Side-chain replacements in a nanobody modelled against a Sebaldella DUF4240 domain-containing protein

Target, the DUF4240 domain-containing protein from Sebaldella (possibly one domain of it): MKRQSWTEFRKNIEKVIKEFGLSDKLKSVNITQIENIDRKFMQSFVEGGKQSAKFYGWIWEYLKDEISWGKHSPDYKKTSEIIRYTAGSTDEDLYIIFTQTYREKEKFWYYEGRTDAMITVIEETPGIDEFYIFDKKFTWLLGQNHHDVIFATGNEKTERLKKGFEIYG

Starting nanobody, numbered sequentially rather than by an antibody scheme: QVKLEESGGGLVQAGRSLRLSCAASEHLSNMQIMGWFRQAPGKERESVAVILIAIDFTSYADSVKGRFTISRDNAKKTLYLQMNSLKPEDTAVYYCAARRATGSGGRSWGQGTQVTVSS

Modelled complex:
């Protein structure tokens, strides 16, 4: 594994974490674990792993298993409510990948913590245009692509996403 | 698994148009994602256009945006790719792909149709 210098995007995430007092609720994943988590994420959720999600496509085009998709009008606050409802009110520690797609092509920034802190970072950090939230056992995934399409997989989360859009969409 | 059959490829002059068809063996509402992919000689297969069936959302590769349009006819179980203002760089074998909304099957692919754009 190689240490990466922080980009402006990464620095913005850390600034929001500090400004909103989220350090106890959301932190970057230990660098020694990133490769293992990335491998398990791709194996669990992406059809054919990294090989299928080639440079000329997006991993959300290759998600495997049953998927729920949703899109609302561009309304930032609806996204937060839908994500909160779908992930559930829980003290469970989760993983999240933050990305700024075209500006930092193929750079994934791995964090871990609580859903409420993840939502605050999504709301307040400039440049986050795609993210993937998933449990530490790699059984479900909830994300948003850079076209503002929200998606979920994992039986419970697929149904919760549908209901979230019925309530908030 | 769903069976997919492409048609409509051929040789066409640059600047002209071509419409590809992909006939599916079952209702398109059974799919969660469908799309068109292409592979040029010596290159890797790449996404051209995709449609998320349940929400009728379409996405295009930057290289074709504004020139190509993905669409469908549910009654005919057919996905289309309208290709306008064709360029020699669009020369490739075009594949239709789909994945069912439910079940454990993976992505199904058609056999491909050749599109050749002459200058």
């Amino acid at each position: 594994m190689k240490r990466q210098s922080w980009t402006e995007f990464r620095k913005n995430i850390e600034k929001v974490i500090k400004e909103f007092g989220l350090s106890d609720k959301l932190k970057s994943v230990n660098i020694t674990q990133i490769e293992n988590i990335d491998r398990k994420f791709m194996q669990s959720f992406v059809e054919g792993g990294k090989q299928s999600a080639k440079f000329y496509g997006w991993i959300w085009e290759y998600l495997k298993d049953e998927i729920s998709w949703g899109k609302h009008s561009p309304d930032y606050k609806k996204t937060s409510e839908i994500i909160r409802y779908t992930a559930g009110s829980t003290d469970e520690d989760l993983y999240i990948i933050f990305t700024q797609t075209y500006r930092e092509k193929e750079k994934f920034w791995y964090y871990e913590g609580r859903t409420d802190a993840m939502i605050t970072v999504i709301e307040e950090t400039p440049g986050i245009d795609e993210f993937y939230i998933f449990d530490k056992k790699f059984t479900w995934l909830l994300g948003q692509n850079h076209h503002d399409v929200i998606f979920a997989t994992g039986n419970e989360k697929t149904e919760r996403l549908k209901k979230g859009f019925e309530i908030y969409g | 698994q769903v069976k997919l059959e492409e048609s409509g490829g051929g040789l066409v002059q640059a600047g002209r148009s071509l419409r590809l068809s992909c006939a599916a063996s079952e209702h398109l509402s059974n799919m969660q994602i469908m799309g068109w992919f292409r592979q040029a000689p010596g290159k890797e297969r790449e996404s051209v256009a995709v449609i998320l069936i349940a929400i009728d959302f379409t996405s295009y590769a930057d290289s074709v945006k504004g020139r190509f349009t993905i669409s469908r006819d549910n009654a005919k179980k057919t996905l289309y790719l309208q290709m306008n203002s064709l360029k020699p760089e669009d020369t490739a074998v075009y594949y239709c792909a789909a994945r069912r909304a439910t079940g454990s099957g993976g992505r199904s692919w058609g056999q491909g149709t050749q599109v050749t754009v002459s200058s």

All structures are computed, and every effect on binding is a prediction that has not been checked by experiment.

(1) The first variant introduces R99N into CDR3 of the starting nanobody, where Arg99 hydrogen-bonds to the backbone of target Leu63 and Asp65 and packs against Lys64. The modelled interaction gets stronger. Asn99 only grazes target Glu47 and Leu63, while binder Ile33 in CDR1 gains a contact with target Trp69. The contacts lost at position 99 do not explain the improvement, although removing the bulky arginine may let CDR1 settle against the tryptophan. This variant becomes the template, the best design so far, on which further replacements are made.

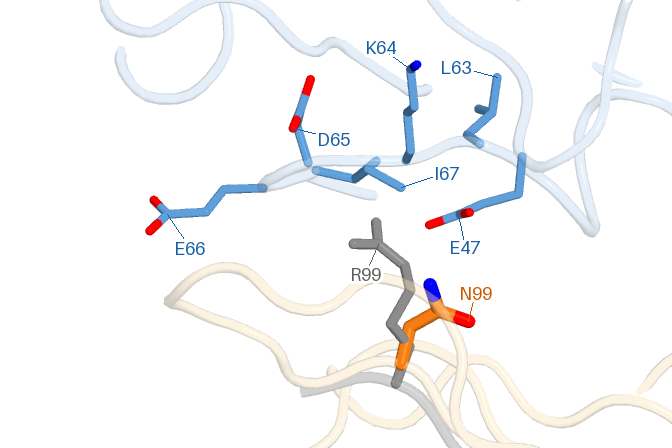
R99N near target Glu47 and Leu63 to Ile67, with the old side chain in gray, the new one in orange and target residues in blue. Dashes in these pictures mark polar contacts in a single prediction; the description keeps to bonds found in a majority of the models.

(2) S59Y replaces a CDR2 serine that hydrogen-bonds to target His147. The variant ranks about level with the template, which is retained. Tyr59 packs against target Trp60, Glu61 and His147 and hydrogen-bonds to Glu61. Binder Phe37, Leu52 and Trp109 gain contacts with target Glu61, Val149 and Tyr62, respectively, but binder Ile33, Glu46 and Val50 lose theirs with target Trp69, Tyr56 and Glu61. The ring evidently fits, and in this background its gains may be cancelled by the losses around it.

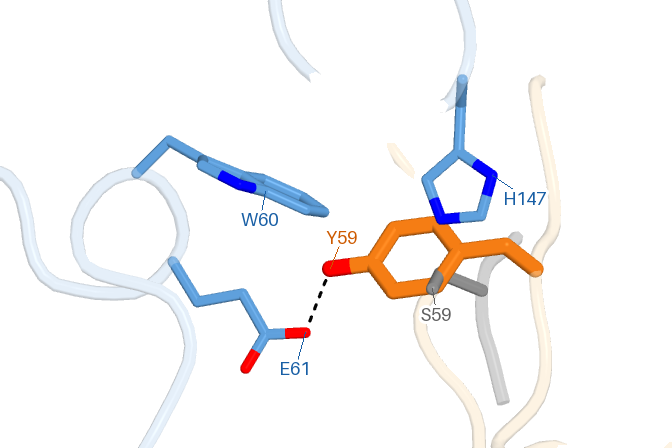
S59Y with target Trp60, Glu61 and His147.

(3) R107Y alters a CDR3 arginine that packs on target Tyr62, hydrogen-bonds to the backbone of target Glu61 and uses its own backbone to bond to target Glu47. The variant ranks lower and is set aside. Tyr107 packs against all three residues and keeps the bond to Glu61, but the bond to Glu47 disappears. Binder Gln32, Ile33 and Asn99 gain contacts, whereas binder Glu46 leaves target Tyr56 and binder Ile55 leaves target Gly70. One possible cost is the removal of a positive charge from a loop that faces several acidic residues.

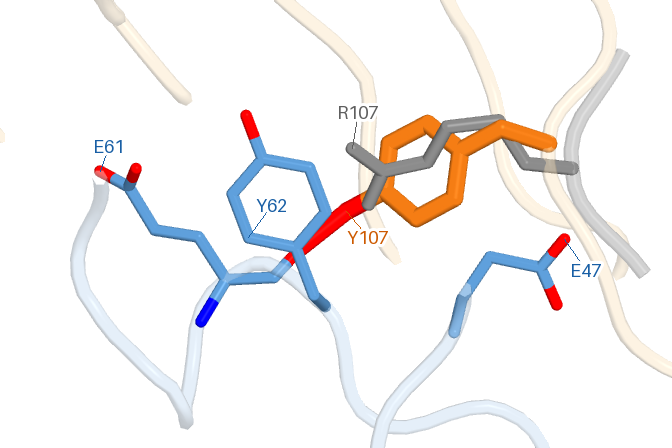
R107Y beside target Glu47, Glu61 and Tyr62.

(4) Four replacements are made together: I33L in CDR1, L52F in CDR2, and T102S and G106T in CDR3. In the template, Ile33 and Leu52 both pack on target Trp69, while Thr102 and Gly106 make only glancing contact with target Glu66 and Glu47, respectively. The modelled interaction gets much weaker, and the template stays. No reliable binding pose is predicted, so there are no new contacts to examine. Reshaping two side chains against the same tryptophan could spoil a close hydrophobic fit, but the effect cannot be assigned to any one replacement.

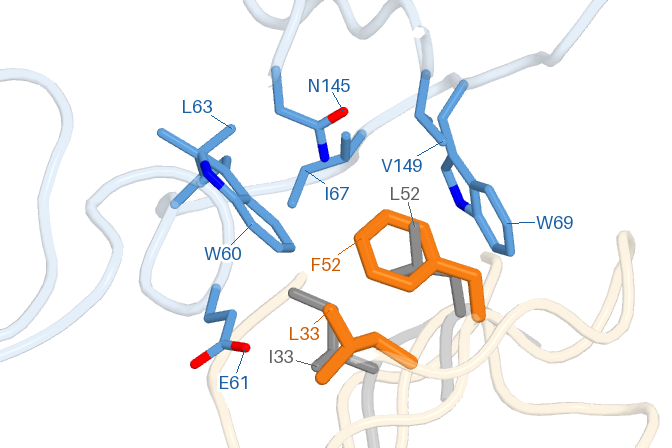
L52F and I33L among target Trp60, Glu61, Leu63, Ile67, Trp69, Asn145 and Val149.

(5) R107G removes the binder side chain that lies against target Tyr62, at the position that also hydrogen-bonds to target Glu47 and Glu61. This variant falls far below the template in rank, and its placement on the target is uncertain. Glycine offers neither a packing surface nor a side-chain hydrogen-bond donor, and it makes the backbone more flexible. Any of these changes could loosen CDR3.

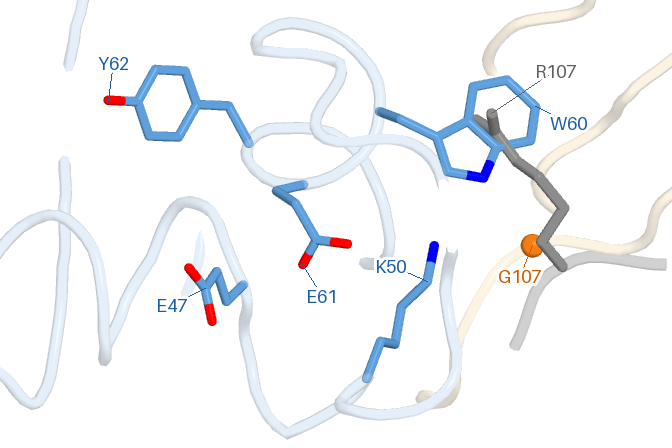
R107G with target Glu47, Lys50, Trp60, Glu61 and Tyr62.

(6) This variant combines I33D, V50I, I55F and R107T. Binder Ile33 packs on target Trp69, Val50 in CDR2 on target Glu61, and Ile55 in CDR2 on target Trp69, Gly70 and Val149; Arg107 engages target Glu47, Glu61 and Tyr62. The combination ranks much lower and is not kept. The prediction does not settle on a dependable complex. Aspartate puts a charge where a hydrophobic side chain met the tryptophan, two CDR2 residues grow larger, and threonine lacks the reach of arginine. Each is a plausible liability, but their contributions cannot be separated.

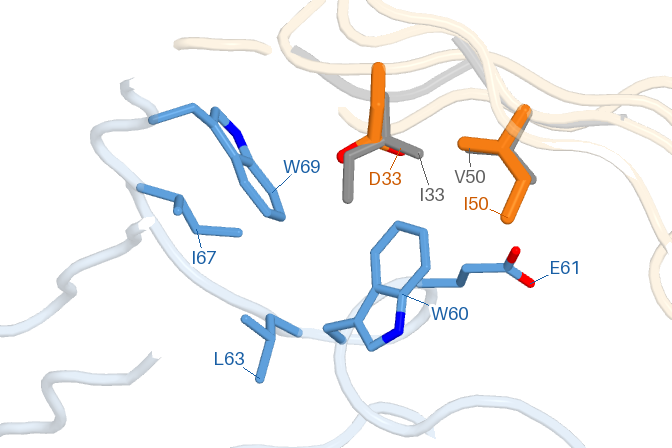
I33D and V50I laid onto the template's pose, near target Trp60, Glu61, Leu63, Ile67 and Trp69.

(7) G106R places a long, positively charged side chain at a CDR3 position where glycine just brushes target Glu47. The modelled interaction becomes much weaker, so Gly106 is retained. Arg106 also only brushes Glu47 and forms no salt bridge with it. Binder Gln32 gains a contact with target Glu66, but binder Ile55 loses its packing on target Gly70 and Val149. Glycine may permit a loop conformation that arginine disfavors, with consequences reaching as far as CDR2. A nearby acidic residue is evidently not enough to make an added positive charge useful.

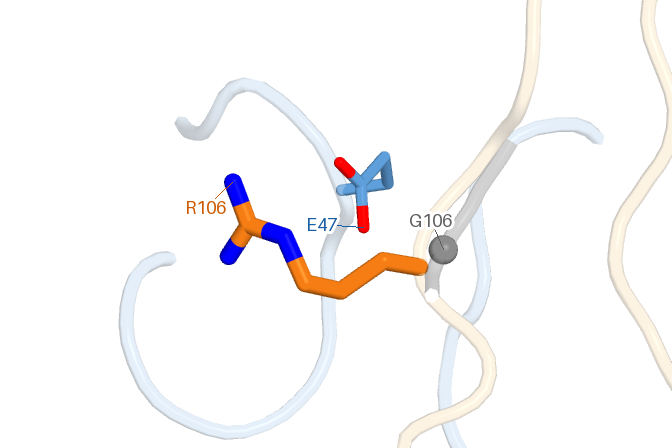
G106R next to target Glu47.

(8) T102I exchanges a hydroxyl-bearing CDR3 residue, in marginal contact with target Glu66, for a hydrophobic one that is likewise branched. The variant ranks lower and is dropped. Ile102 has no persistent contact with the target. So small a change in contacts does little to explain the result, though a polar side chain may be better suited to this acidic edge of the interface.

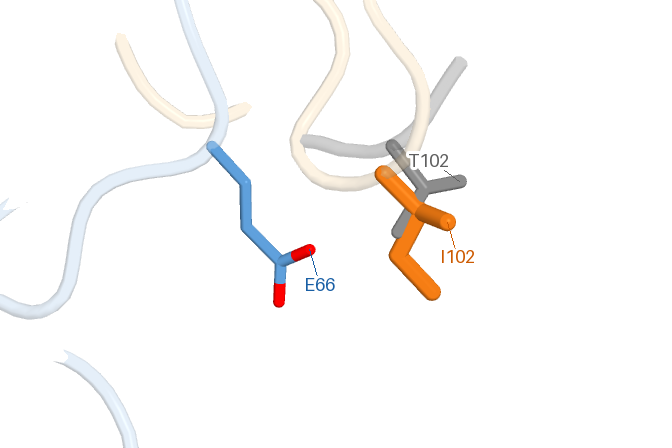
T102I near target Glu66.

(9) S59D puts a carboxylate in place of the binder serine that hydrogen-bonds to target His147. The result is a much weaker modelled interaction, and Ser59 stays in the template. Asp59 still bonds to His147 and packs against it and target Trp60, and binder Ile33 gains a contact with target Glu61. However, the new negative charge sits close to that of Glu61. Repulsion between the two probably outweighs the added packing.

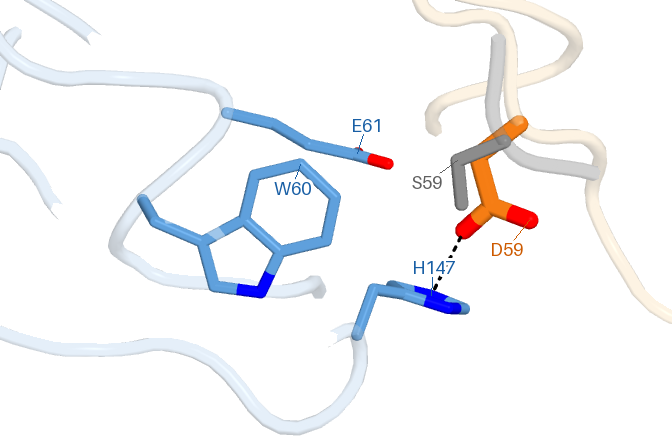
S59D with target Trp60, Glu61 and His147.

(10) R107V substitutes a short, branched hydrocarbon for the binder arginine that contacts target Glu47, Glu61 and Tyr62. It ranks far below the template, and no trustworthy pose emerges. Valine is uncharged, has no side-chain hydrogen-bond donor and may be too short to cover Tyr62. Taken with the glycine result and the milder penalty for tyrosine, this suggests that position 107 needs a large side chain able both to pack and to donate a hydrogen bond.

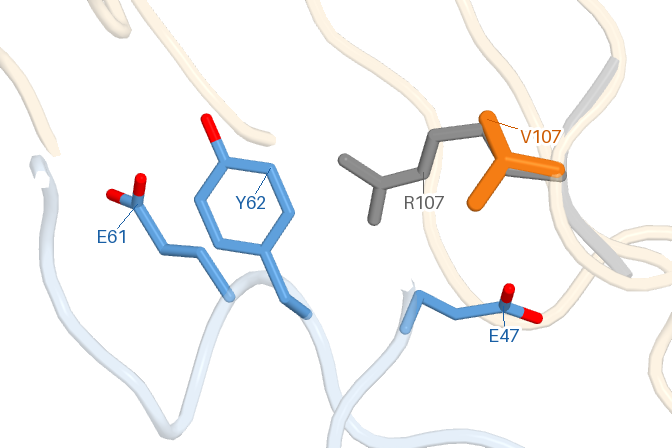
R107V laid onto the template's pose, beside target Glu47, Glu61 and Tyr62.

(11) S59Q introduces a longer, neutral amide where binder Ser59 bonds to target His147. The modelled interaction weakens sharply, and the template is unchanged. Gln59 packs on target Trp60 and His147 but makes no hydrogen bond, and binder Ile33 loses its contact with target Trp69. Charge repulsion therefore cannot be the only hazard at this position. Serine and tyrosine each find a polar partner, whereas glutamine appears to take up space without satisfying its amide.

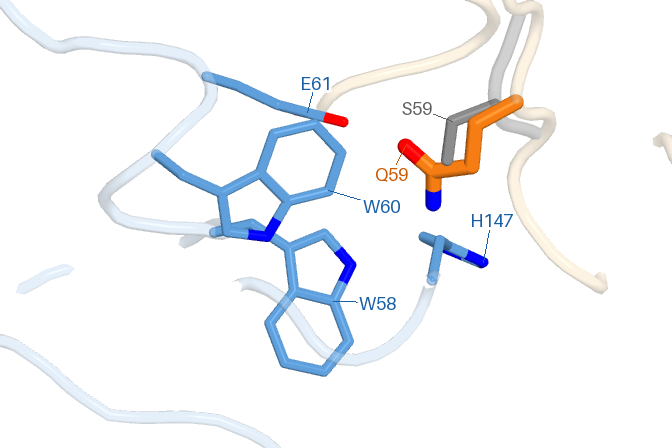
S59Q among target Trp58, Trp60, Glu61 and His147.

(12) V50Q replaces the small CDR2 valine that packs against target Glu61. The variant ranks much lower and is discarded. Its binding mode is too uncertain for contacts to be assigned. An amide could in principle hydrogen-bond to the glutamate, but binder Ser47 already does so in the starting design, and the longer polar side chain may crowd a space suited to a compact hydrophobic one.

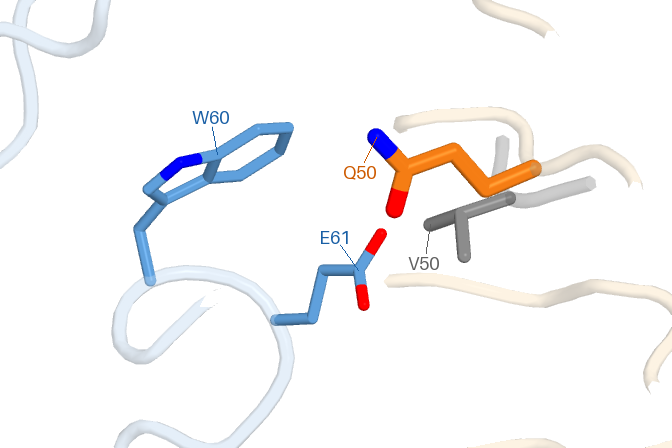
V50Q with target Trp60 and Glu61.

(13) L28I and M31I in CDR1 are combined with N99K and R107Y in CDR3. Leu28 and Met31 have no lasting target contacts, Asn99 grazes target Glu47 and Leu63, and Arg107 engages target Glu47, Glu61 and Tyr62. The modelled interaction gets stronger, and all four replacements enter the template. Ile28 and Ile31 also lack steady contacts. Lys99 hydrogen-bonds to the backbone of target Leu63, while Tyr107 keeps the Glu61 backbone bond and the packing on Tyr62 but gives up the bond to Glu47. Binder Gln32, Ile33 and Leu52 gain packing on target Glu66, Glu61 and Val149, respectively, and binder Phe37 loses target Tyr62. Because R107Y alone ranks lower in variant 3, the accompanying changes must matter. Lys99 may restore the positive charge that CDR3 loses at position 107, although an indirect effect of the CDR1 replacements is also possible.

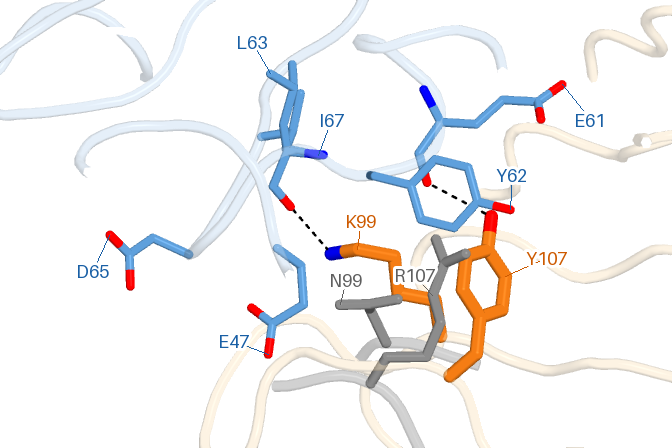
R107Y and N99K with target Glu47, Glu61, Tyr62, Leu63, Asp65 and Ile67.

(14) L52A shortens the CDR2 leucine that now packs on both target Trp69 and Val149. The variant ranks far lower, with no well-defined pose, and Leu52 is kept. Alanine probably cannot span the two residues and would leave a gap in the hydrophobic contact. As a single replacement, it provides more direct evidence for the importance of position 52 than variant 4 does.

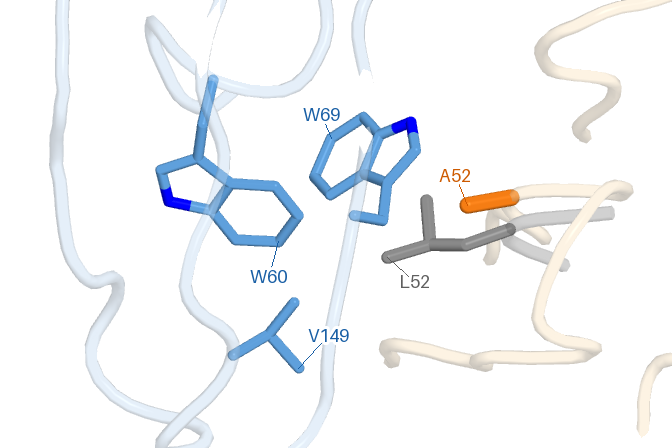
L52A near target Trp60, Trp69 and Val149.

(15) K99E reverses the charge of the binder lysine that hydrogen-bonds to the backbone of target Leu63. The modelled interaction gets far weaker, and the template keeps Lys99. The variant cannot be placed on the target with confidence. Glutamate cannot donate a hydrogen bond to a backbone carbonyl, and it would face a segment containing target Glu61, Asp65 and Glu66. Since arginine, asparagine and lysine all support a pose here, the negative charge is the likely problem.

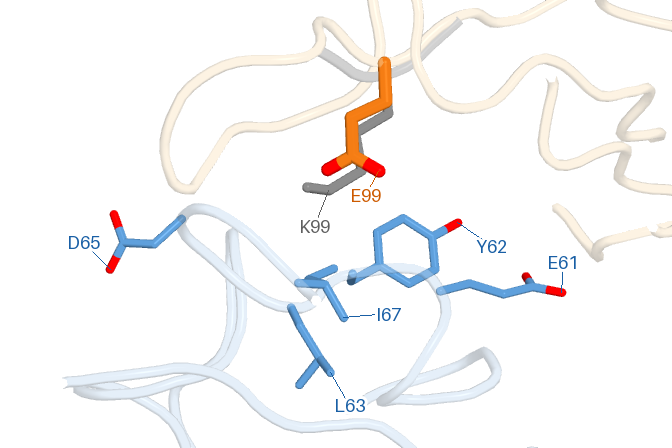
K99E laid onto the template's pose, with target Glu61, Tyr62, Leu63, Asp65 and Ile67.

(16) S59Y is made on the current template, in which binder Ser59 both hydrogen-bonds to and packs on target His147. The variant ranks higher and is carried forward. As in variant 2, Tyr59 packs on target Trp60, Glu61 and His147 and hydrogen-bonds to Glu61. Binder Gln32 and Val50 lose contacts with target Glu66 and Glu61, respectively, but this time binder Ile33 stays on target Trp69. Preserving that packing may allow the tyrosine's contacts to yield a net gain. The same replacement can thus be neutral in one background and favorable in another.

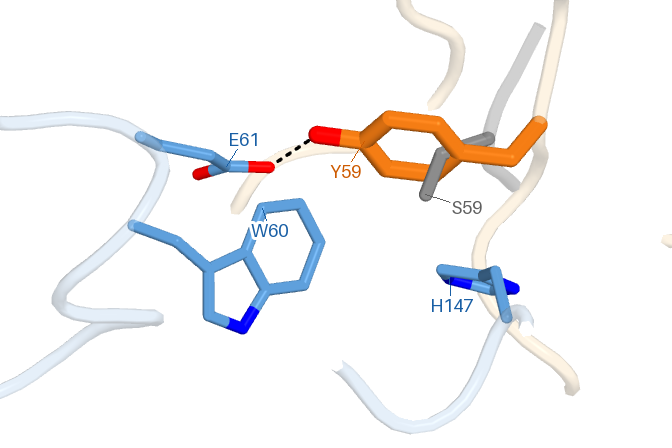
S59Y beside target Trp60, Glu61 and His147.

The best design overall is variant 16, which differs from the starting nanobody by L28I, M31I, S59Y, R99K and R107Y. It ranks far higher than the start, and its interface is predicted with confidence.

Final nanobody: QVKLEESGGGLVQAGRSLRLSCAASEHISNIQIMGWFRQAPGKERESVAVILIAIDFTYYADSVKGRFTISRDNAKKTLYLQMNSLKPEDTAVYYCAAKRATGSGGYSWGQGTQVTVSS

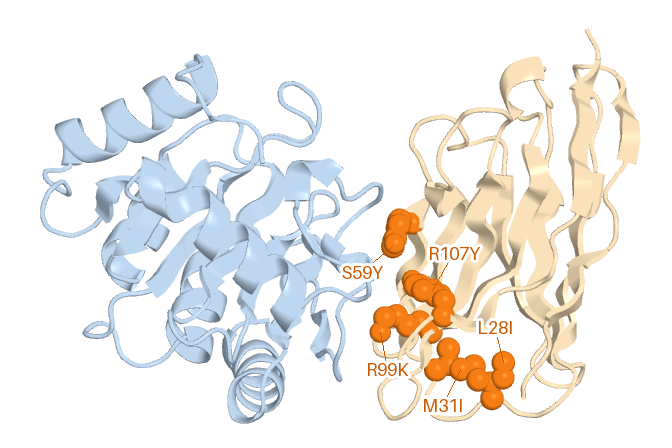
The whole final complex, with the target in pale blue, the binder in pale orange and side chains that differ from the start as orange spheres.

The predictions favor a binder that covers the target's hydrophobic strand residues with well-fitted aliphatic side chains. Binder Ile33, Leu52 and Ile55 share target Trp69, and the latter two also pack on Val149, while binder Phe57 lies against target Lys71, His147 and Val149. Target Glu61 is the polar center of the site, accepting hydrogen bonds from binder Ser47 and Tyr59 and, through its backbone, from Tyr107. The two tyrosines also pack on target Trp60, His147 and Tyr62, but their value depends on the surrounding sequence. Along the adjacent acidic loop, hydrogen bonds to the target backbone come from binder Lys99, at Leu63, and Gln32, at Ile67. Framework Glu44 adds packing on target Tyr56.

The predictions disfavor negative charge at binder positions 59 and 99, glutamine at 50 or 59, a truncated side chain at 52, and small residues at 107, where arginine or, in a suitable background, tyrosine is preferred. They also favor keeping Thr102 over isoleucine and Gly106 over arginine, even though both positions make only marginal contact with the target.